Biochemist: An arginine near the end of the target's chain sits at this site, alongside the nanobody's CDR3 loop. The target is a GIY-YIG domain-containing protein from Dickeya, possibly just one domain of it.

Target sequence: MCKKAKFQPWINLTKRQDIAEKHLQGVYMIAMGDTAPADCHITNKSIIYIGETTNQTLGKRIRQFAVSAFNEKPGHSGGNTFRKNNKEEFGNVPETMLWVSVCPIPIDGICASAYIRYLERRQILKFVRAHDKLPRCNRK

Starting nanobody: DVQLQASGGGSVQAGGSLRLSCVASQNILDFLSMGWYRQVPGSQRERVALIAGSRPNYAGSVEGRFTISRDNAKNSIYLQMNNLKPEDSAVYYCRALDVYEYWGQGTQVTVSS

The predicted pose of the binder on its target:
């Protein structure tokens, strides 16, 4: 049992192939800025999306985010929301302004899916308790 | 809790220039983006220029004439407006975005023929 979520150092979204343990399932977060955020705290205001994957690897799911965000492929709801917000609110920023941090969960079986979904909801709750708002690209 | 103070509006003749300023009450590095919108009576506010990090984005009608810039030490953004046209006349609003959306008070820009 993981006692707390441990997010890895930020990696630029364009270098997502370099994510350690991307073959695992787990939770991830996306941030926006010229440089990586100074810390990996879930309450960082630069975080625009918190997500999970229980049916695919982190690497595959994060690629789906990037493709939906920048290449108009409908496969990732957070990426679709980012694409809309990028046109309307952010100013058409390039993929090089996005950063990803993963929390891989090396647990197999039926309990892994339930745990990962609980963990993602707990991270979103922490963000909402800190800011009284969802991350800008989360709809729920 | 976040305050944006816009200034620099005024009246100029066509072809003239103005520089708008917007000072934020907090570190502007904490915003996802900042920028300028404008509104004429009877219309919706329209995007003029946004800046996210160091990357500007402009509406097509102002590209090449307007420049948005940022001064992190002064917690400010600016809009340099050159070669102004009568259709640029509007109330200009500063906007900042994080998990919330913040608007400054408008500043009137009037461009005469």
């Amino acid at each position: 049992m993981c006692k707390k979520a441990k997010f890895q150092p930020w990696i630029n979204l364009t270098k997502r192939q370099d994510i350690a343990e991307k073959h695992l399932q787990g939770v991830y977060m996306i941030a926006m800025g010229d440089t990586a955020p100074a810390d990996c705290h879930i309450t960082n205001k630069s975080i625009i999306y918190i997500g999970e994957t229980t049916n695919q690897t982190l690497g595959k799911r994060i690629r789906q985010f990037a493709v939906s965000a920048f290449n108009e492929k409908p496969g990732h709801s957070g990426g679709n929301t980012f694409r809309k917000n990028n046109k309307e609110e952010f100013g058409n920023v390039p993929e090089t302004m996005l950063w990803v941090s993963v929390c891989p969960i090396p647990i197999d079986g039926i309990c892994a899916s339930a745990y990962i979904r609980y963990l993602e909801r707990r991270q979103i709750l922490k963000f909402v308790r800190a800011h009284d708002k969802l991350p800008r690209c989360n709809r729920k | 809790d976040v305050q944006l103070q816009a200034s620099g509006g005024g009246s100029v003749q066509a072809g003239g220039s103005l520089r708008l300023s917007c000072v934020a009450s907090q570190n502007i590095l904490d915003f996802l983006s900042m920028g300028w919108y404008r509104q004429v009576p009877g219309s919706q506010r329209e995007r003029v220029a946004l800046i996210a990090g160091s990357r500007p984005n402009y509406a097509g009608s102002v590209e090449g004439r307007f420049t948005i810039s940022r001064d992190n030490a002064k917690n400010s953004i600016y809009l340099q407006m050159n070669n102004l046209k009568p259709e640029d006349s509007a109330v200009y609003y500063c906007r900042a975005l994080d998990v919330y959306e913040y608007w400054g008070q408008g500043t009137q820009v009037t461009v005469s023929s």

How do they fit together?

Structural biologist: Every structure and binding effect here comes from computation rather than experiment. Numbering runs sequentially along each chain, without an antibody scheme. That arginine is the target's Arg136, and CDR3 meets it along with Lys45, Phe127, His131 and Lys133. CDR1 covers the target's Met32, Ile48 and Phe90, while CDR2 reaches its Asp34 and Pro94. Each round is compared with the baseline, the best design so far.

Biochemist: What happens with proline in place of the binder's Val99, in CDR3?

Structural biologist: It scores far below the baseline. Valine rests against the target's Phe127 and His131, and its backbone hydrogen-bonds to Arg136. With proline, no reliable pose emerges. The ring restricts the backbone, which this version of the loop may not accommodate.

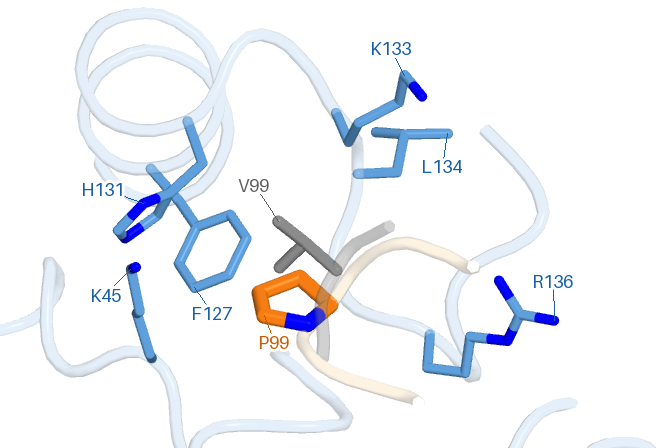
Proline in place of Val99 near the target's Phe127, His131 and Arg136, with the old side chain gray, the new one orange and target residues blue. Dashes in these pictures mark polar contacts in a single prediction; the text goes by what most predictions agree on, which may be fewer bonds.

Biochemist: And glutamine in place of Leu32, in CDR1, with phenylalanine in place of Tyr100, in CDR3?

Structural biologist: The pair is predicted to bind much worse. Leucine lies against the target's Met32, Ser46 and Ile48; glutamine keeps Met32 and bonds to the Lys45 backbone. Phenylalanine stays against the target's Lys133 and gains a backbone bond to Arg136, but loses tyrosine's bond to His131. A polar amide may suit the greasy patch poorly, though the two effects can't be separated.

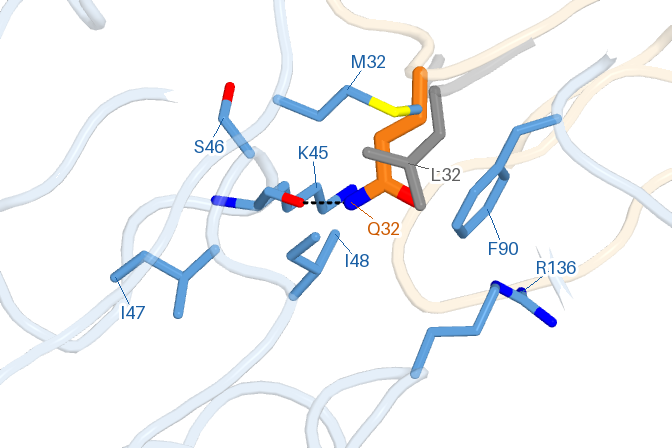
Glutamine in place of Leu32, with the target's Met32, Lys45, Ser46 and Ile48.

Biochemist: What about isoleucine in place of Val99?

Structural biologist: That is inferior by the score. Isoleucine keeps valine's contacts and also reaches the target's Lys45 and Lys133, so lost contacts aren't the explanation. Space may be tight there.

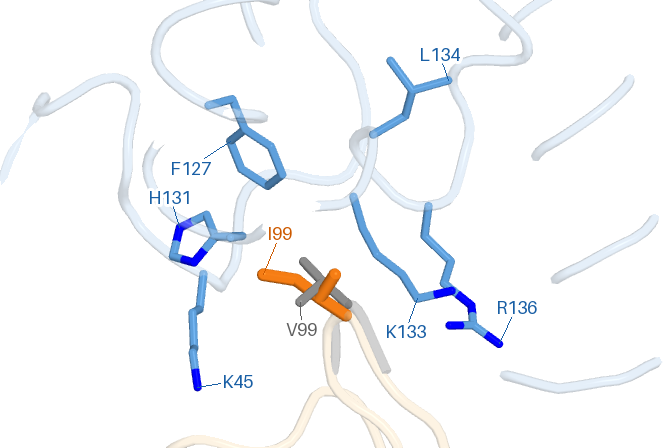
Isoleucine in place of Val99, among the target's Lys45, Phe127, His131 and Lys133.

Biochemist: Tryptophan in place of Asp30, in CDR1?

Structural biologist: It scores below the baseline. Aspartate only grazes the target's Lys45, and tryptophan finds no consistent partner. Perhaps a weak charge attraction is lost while a large ring is left exposed.

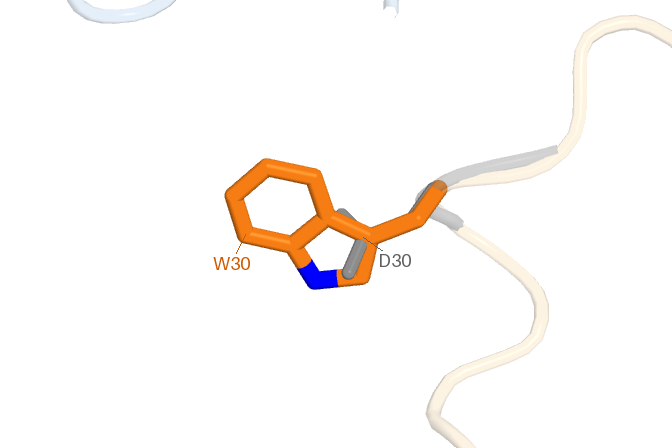
Tryptophan in place of Asp30, with no target residue near enough to draw.

Biochemist: How does tryptophan in place of Val99 fare?

Structural biologist: Predicted binding is far worse. Valine's fit against the target's Phe127 and His131 gives way to an uncertain pose. The indole is probably too bulky for that spot.

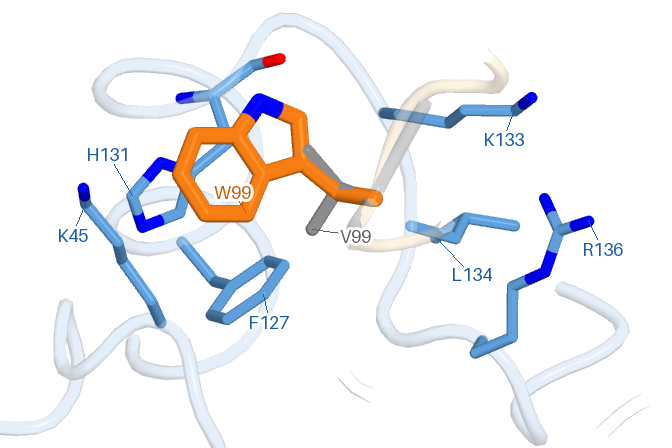
Tryptophan in place of Val99, beside the target's Phe127, His131 and Arg136.

Biochemist: In CDR2, what does proline in place of Gly53 do?

Structural biologist: By the score, it is greatly inferior. Glycine just brushes the target's Asp34 and Met97, whereas proline presses against both and Gly33. Contacts appear elsewhere, including a salt bridge from the binder's Arg70 to Asp34. However, the binder's Ser54 loses its backbone bond to Asp34, and its Arg55 leaves Met97. I infer that proline distorts a turn that relies on glycine's flexibility.

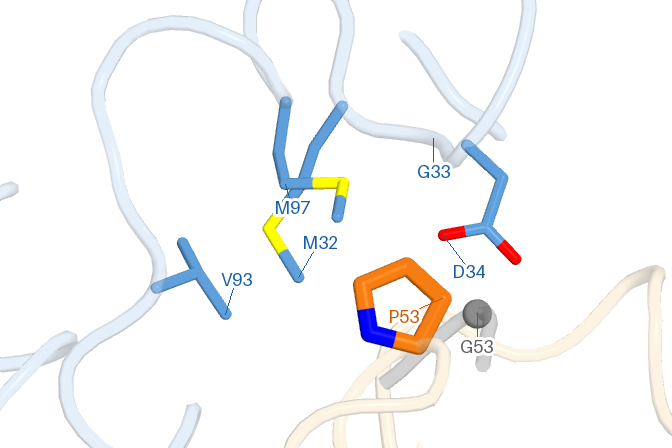
Proline in place of Gly53, near the target's Gly33, Asp34 and Met97.

Biochemist: And tyrosine in place of Ser33, in CDR1?

Structural biologist: That scores far below the baseline. Serine tucks against the target's Phe90 and hydrogen-bonds to the Glu89 backbone. The tyrosine variant can't be placed with confidence, which suggests that such a close approach needs a small side chain.

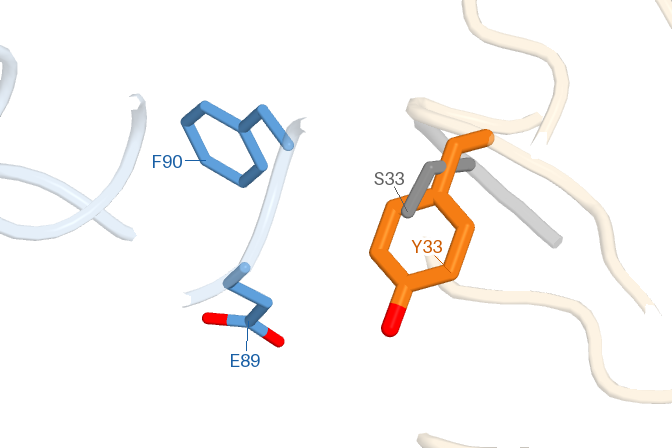
Tyrosine in place of Ser33, with the target's Glu89 and Phe90.

Biochemist: Phenylalanine in place of Tyr102, at the end of CDR3?

Structural biologist: It scores about level with the baseline. Tyrosine only skims the target's Lys45, and phenylalanine has no lasting contact, so the hydroxyl seems to matter little. The starting design remains the baseline.

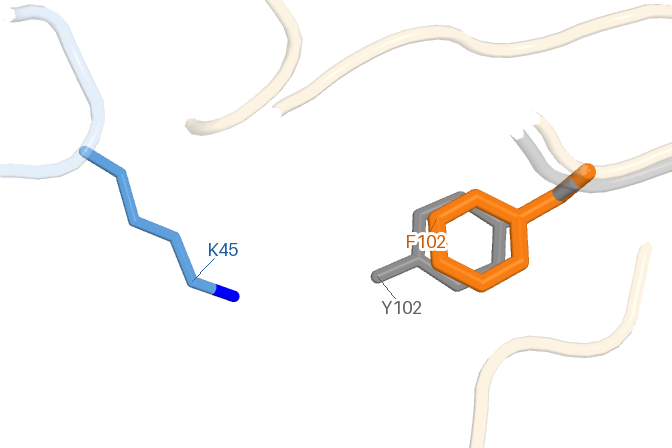
Phenylalanine in place of Tyr102, near the target's Lys45.

Biochemist: What about asparagine in place of Tyr100?

Structural biologist: It is predicted to bind better and becomes the baseline. Tyrosine bonds to the target's His131 backbone and leans on Lys133, while asparagine has only glancing contact with Lys133 and Arg136. The contacts don't account for the gain. A small polar residue may simply suit this charged edge.

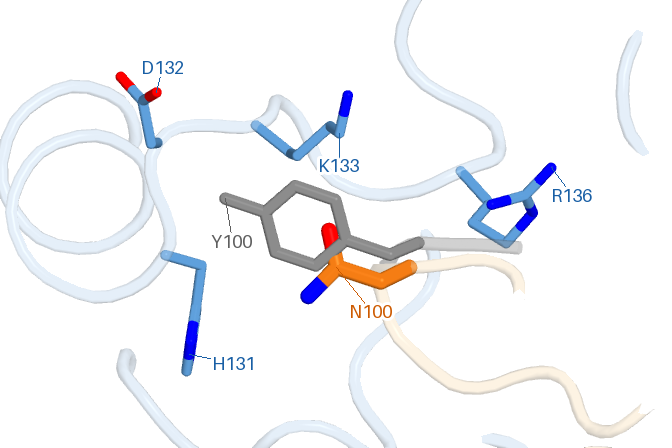
Asparagine in place of Tyr100, near the target's His131, Lys133 and Arg136.

Biochemist: On that baseline, lysine in place of Val99 with tryptophan in place of Asn100?

Structural biologist: Together they are far inferior by the score. Lysine keeps the backbone bond to the target's Arg136 but leaves Phe127, and tryptophan settles against Lys133. The binder's Asp98 loses its salt bridge to the target's Lys45, and the binder's Ser33 comes away from Phe90. Positive charge in an already basic region could be responsible, as could the added bulk.

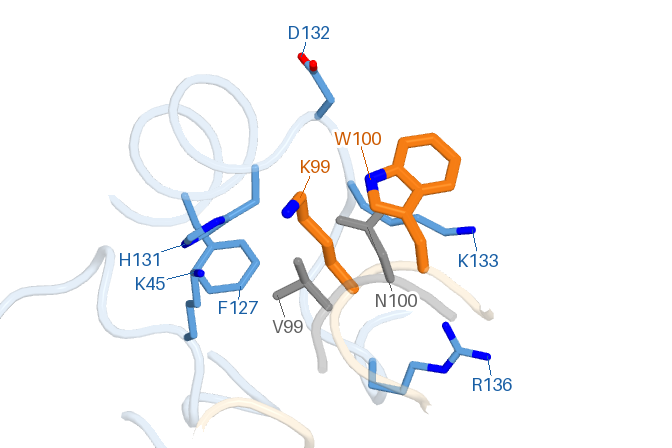
Lysine in place of Val99 and tryptophan in place of Asn100, with the target's Lys45, Phe127, Lys133 and Arg136.

Biochemist: Then glutamate in place of Val99?

Structural biologist: It scores far below the baseline, with no dependable pose. Although the target has basic residues nearby, valine's immediate partners include the Phe127 and His131 rings, and burying a carboxylate against them is probably costly.

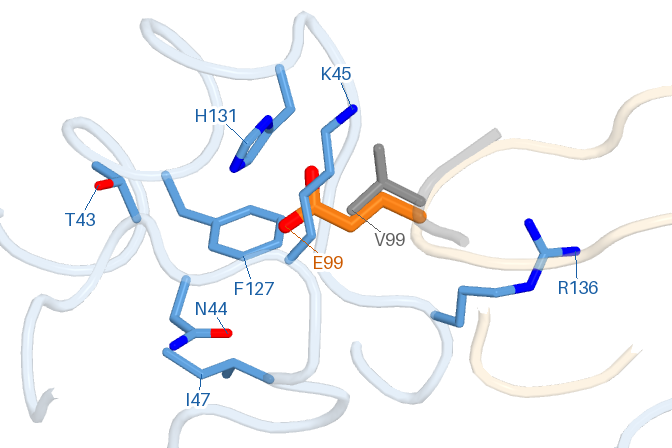
Glutamate in place of Val99, laid onto the earlier design's pose near the target's Lys45, Phe127 and His131.

Biochemist: And glutamate in place of Leu50, in CDR2?

Structural biologist: That is predicted to bind much worse. Leucine lies over the target's Glu89 and Gly91, whereas the variant has no convincing position. The substitution would trade nonpolar contact for an acid next to an acid.

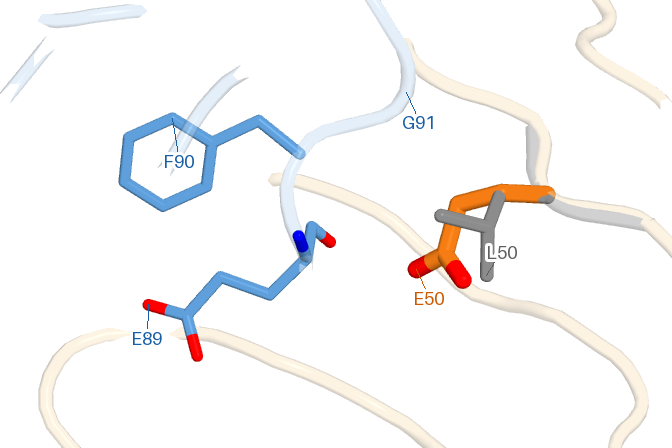
Glutamate in place of Leu50, overlaid on the earlier design's pose by the target's Glu89, Phe90 and Gly91.

Biochemist: What about lysine in place of Ser33, plus glutamate in place of Leu97 in CDR3?

Structural biologist: The combination is far inferior by the score, and its pose is unresolved. Serine and leucine both meet the target's Glu89 and Phe90, with leucine also reaching Arg136. Either new charge could disturb that close fit.

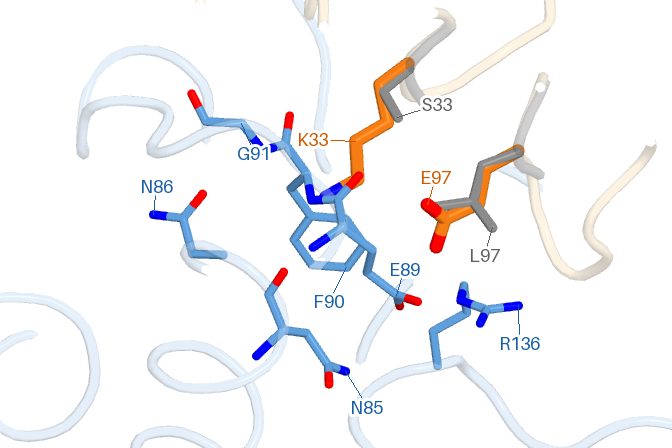
Lysine in place of Ser33 and glutamate in place of Leu97, laid onto the earlier design's pose around the target's Glu89, Phe90 and Arg136.

Biochemist: And glycine in place of Leu97, alone?

Structural biologist: It too scores far below the baseline, without a trustworthy pose. Glycine removes the side chain that spans the target's Glu89, Phe90 and Arg136, and may loosen the loop. Leucine looks like an anchor.

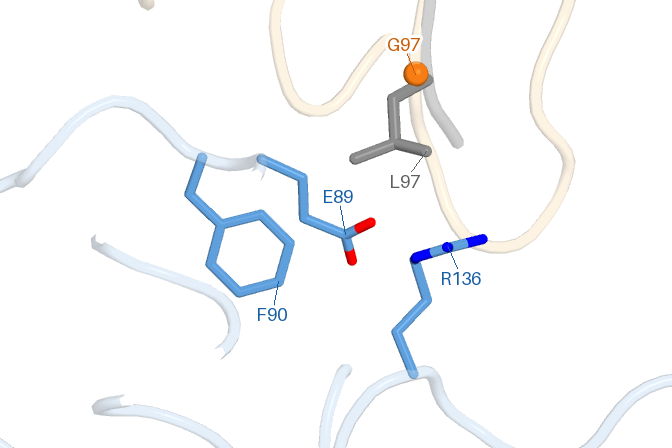
Glycine in place of Leu97, superimposed on the earlier design's pose with the target's Glu89, Phe90 and Arg136.

Biochemist: How about histidine in place of Arg55, in CDR2?

Structural biologist: This is superior by the score, so it joins Asn100 in the baseline. In the preceding baseline, arginine touches only the target's Pro94; histidine covers both Pro94 and Met97. The binder's Asn100 also settles against the target's Lys133. A compact, mostly neutral ring plausibly suits the proline and methionine better than a long charged chain.

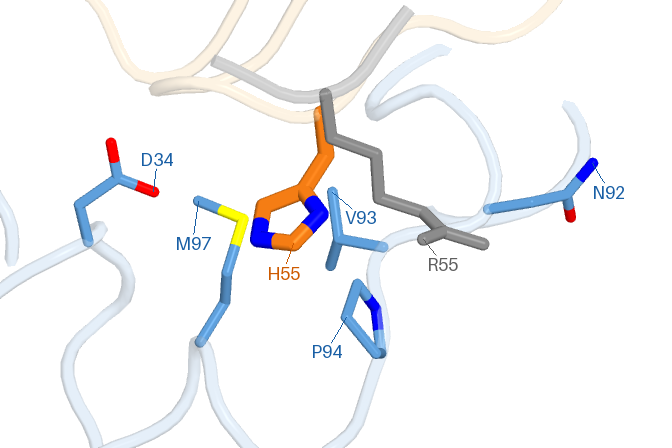
Histidine in place of Arg55, beside the target's Pro94 and Met97.

Biochemist: Tyrosine in place of Leu32, with leucine in place of Ser54 in CDR2?

Structural biologist: The predicted binding is much worse. Tyrosine retains leucine's contacts with the target's Met32, Ser46, Ile48 and Arg136, adds Phe90, and bonds to the backbone of Lys45 and Ile47. But Leu54 hardly reaches the target's Asp34, which serine holds through side-chain and backbone hydrogen bonds. That loss may outweigh the additions, or tyrosine may crowd its patch.

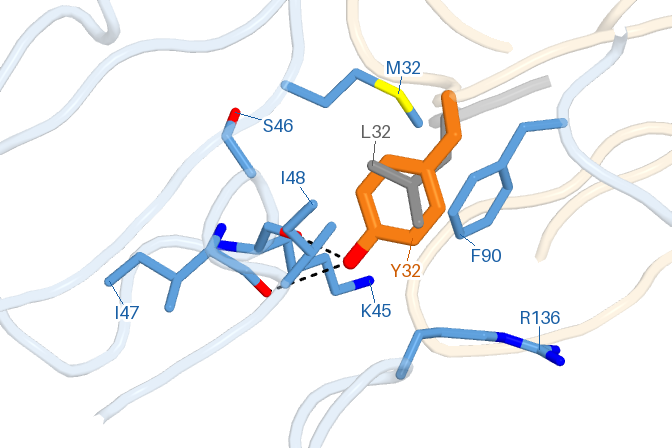
Tyrosine in place of Leu32, among the target's Met32, Lys45, Ile47, Ile48 and Phe90.

Biochemist: And proline in place of Val99, together with threonine in place of Glu101, both in CDR3?

Structural biologist: The pair scores above the baseline and is kept. Glutamate sits close to the target's like-charged Glu89, whereas threonine hydrogen-bonds to Arg136. Proline keeps Phe127, His131 and the backbone bond to Arg136, exchanging Lys133 for Lys45. The binder's Asp98 and Asn100 also gain backbone bonds to Arg136. Relieving the repulsion may let the loop settle into a shape that proline fits. Still, proline alone scores far below the starting design, and positions 55 and 100 now differ too, so neither substitution can take sole credit.

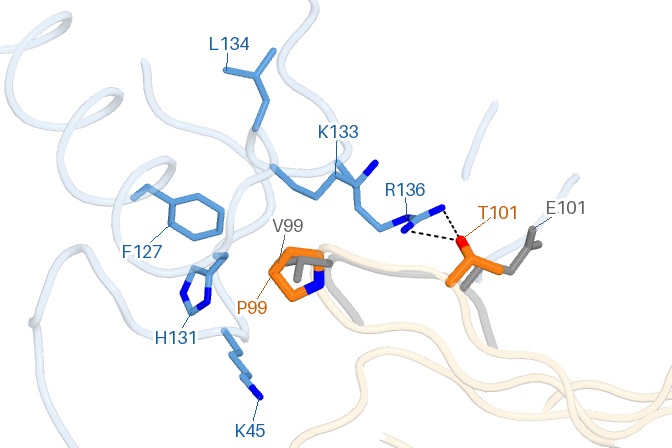
Proline in place of Val99 and threonine in place of Glu101, with the target's Lys45, Phe127, His131 and Arg136.

Biochemist: Which design is best overall?

Structural biologist: That one, carrying His55, Pro99, Asn100 and Thr101. It is predicted to bind far better than the start, and its modelled interface is confident.

Final nanobody: DVQLQASGGGSVQAGGSLRLSCVASQNILDFLSMGWYRQVPGSQRERVALIAGSHPNYAGSVEGRFTISRDNAKNSIYLQMNNLKPEDSAVYYCRALDPNTYWGQGTQVTVSS

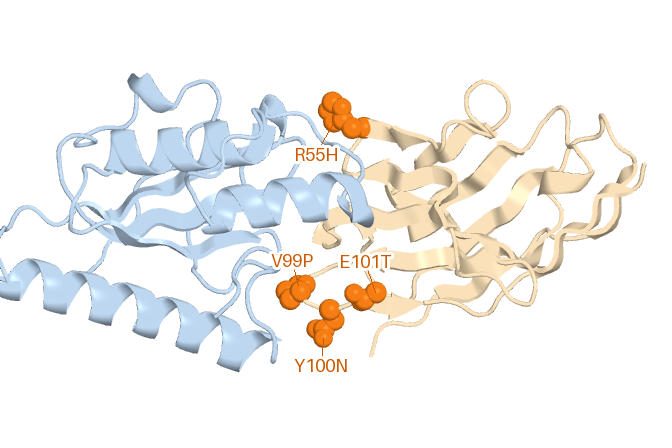
The whole final complex, with the target pale blue, the binder pale orange and the side chains that differ from the start as orange spheres.

Biochemist: So what does this target want from a binder?

Structural biologist: The predictions favor nonpolar side chains at binder positions 32, 50 and 97, with leucines covering the target's Met32 and Ile48, its Gly91, and its Phe90, respectively. They favor a small hydrogen-bonding residue at 33, against the target's Glu89 and Phe90. In CDR2, they favor glycine at 53, serine at 54 for the target's Asp34, and histidine at 55 over its Pro94 and Met97.

In CDR3, the preferred design pairs Asp98 with the target's Lys45 and offers backbone hydrogen bonds to its Arg136. Position 99 suits a compact nonpolar residue: valine, or proline in the company of Asn100 and Thr101, both small and polar. The predictions argue against bulk at 30, 33 or 99, charge at 99, and acids near the target's Glu89. Extra contacts alone don't make a design score better here.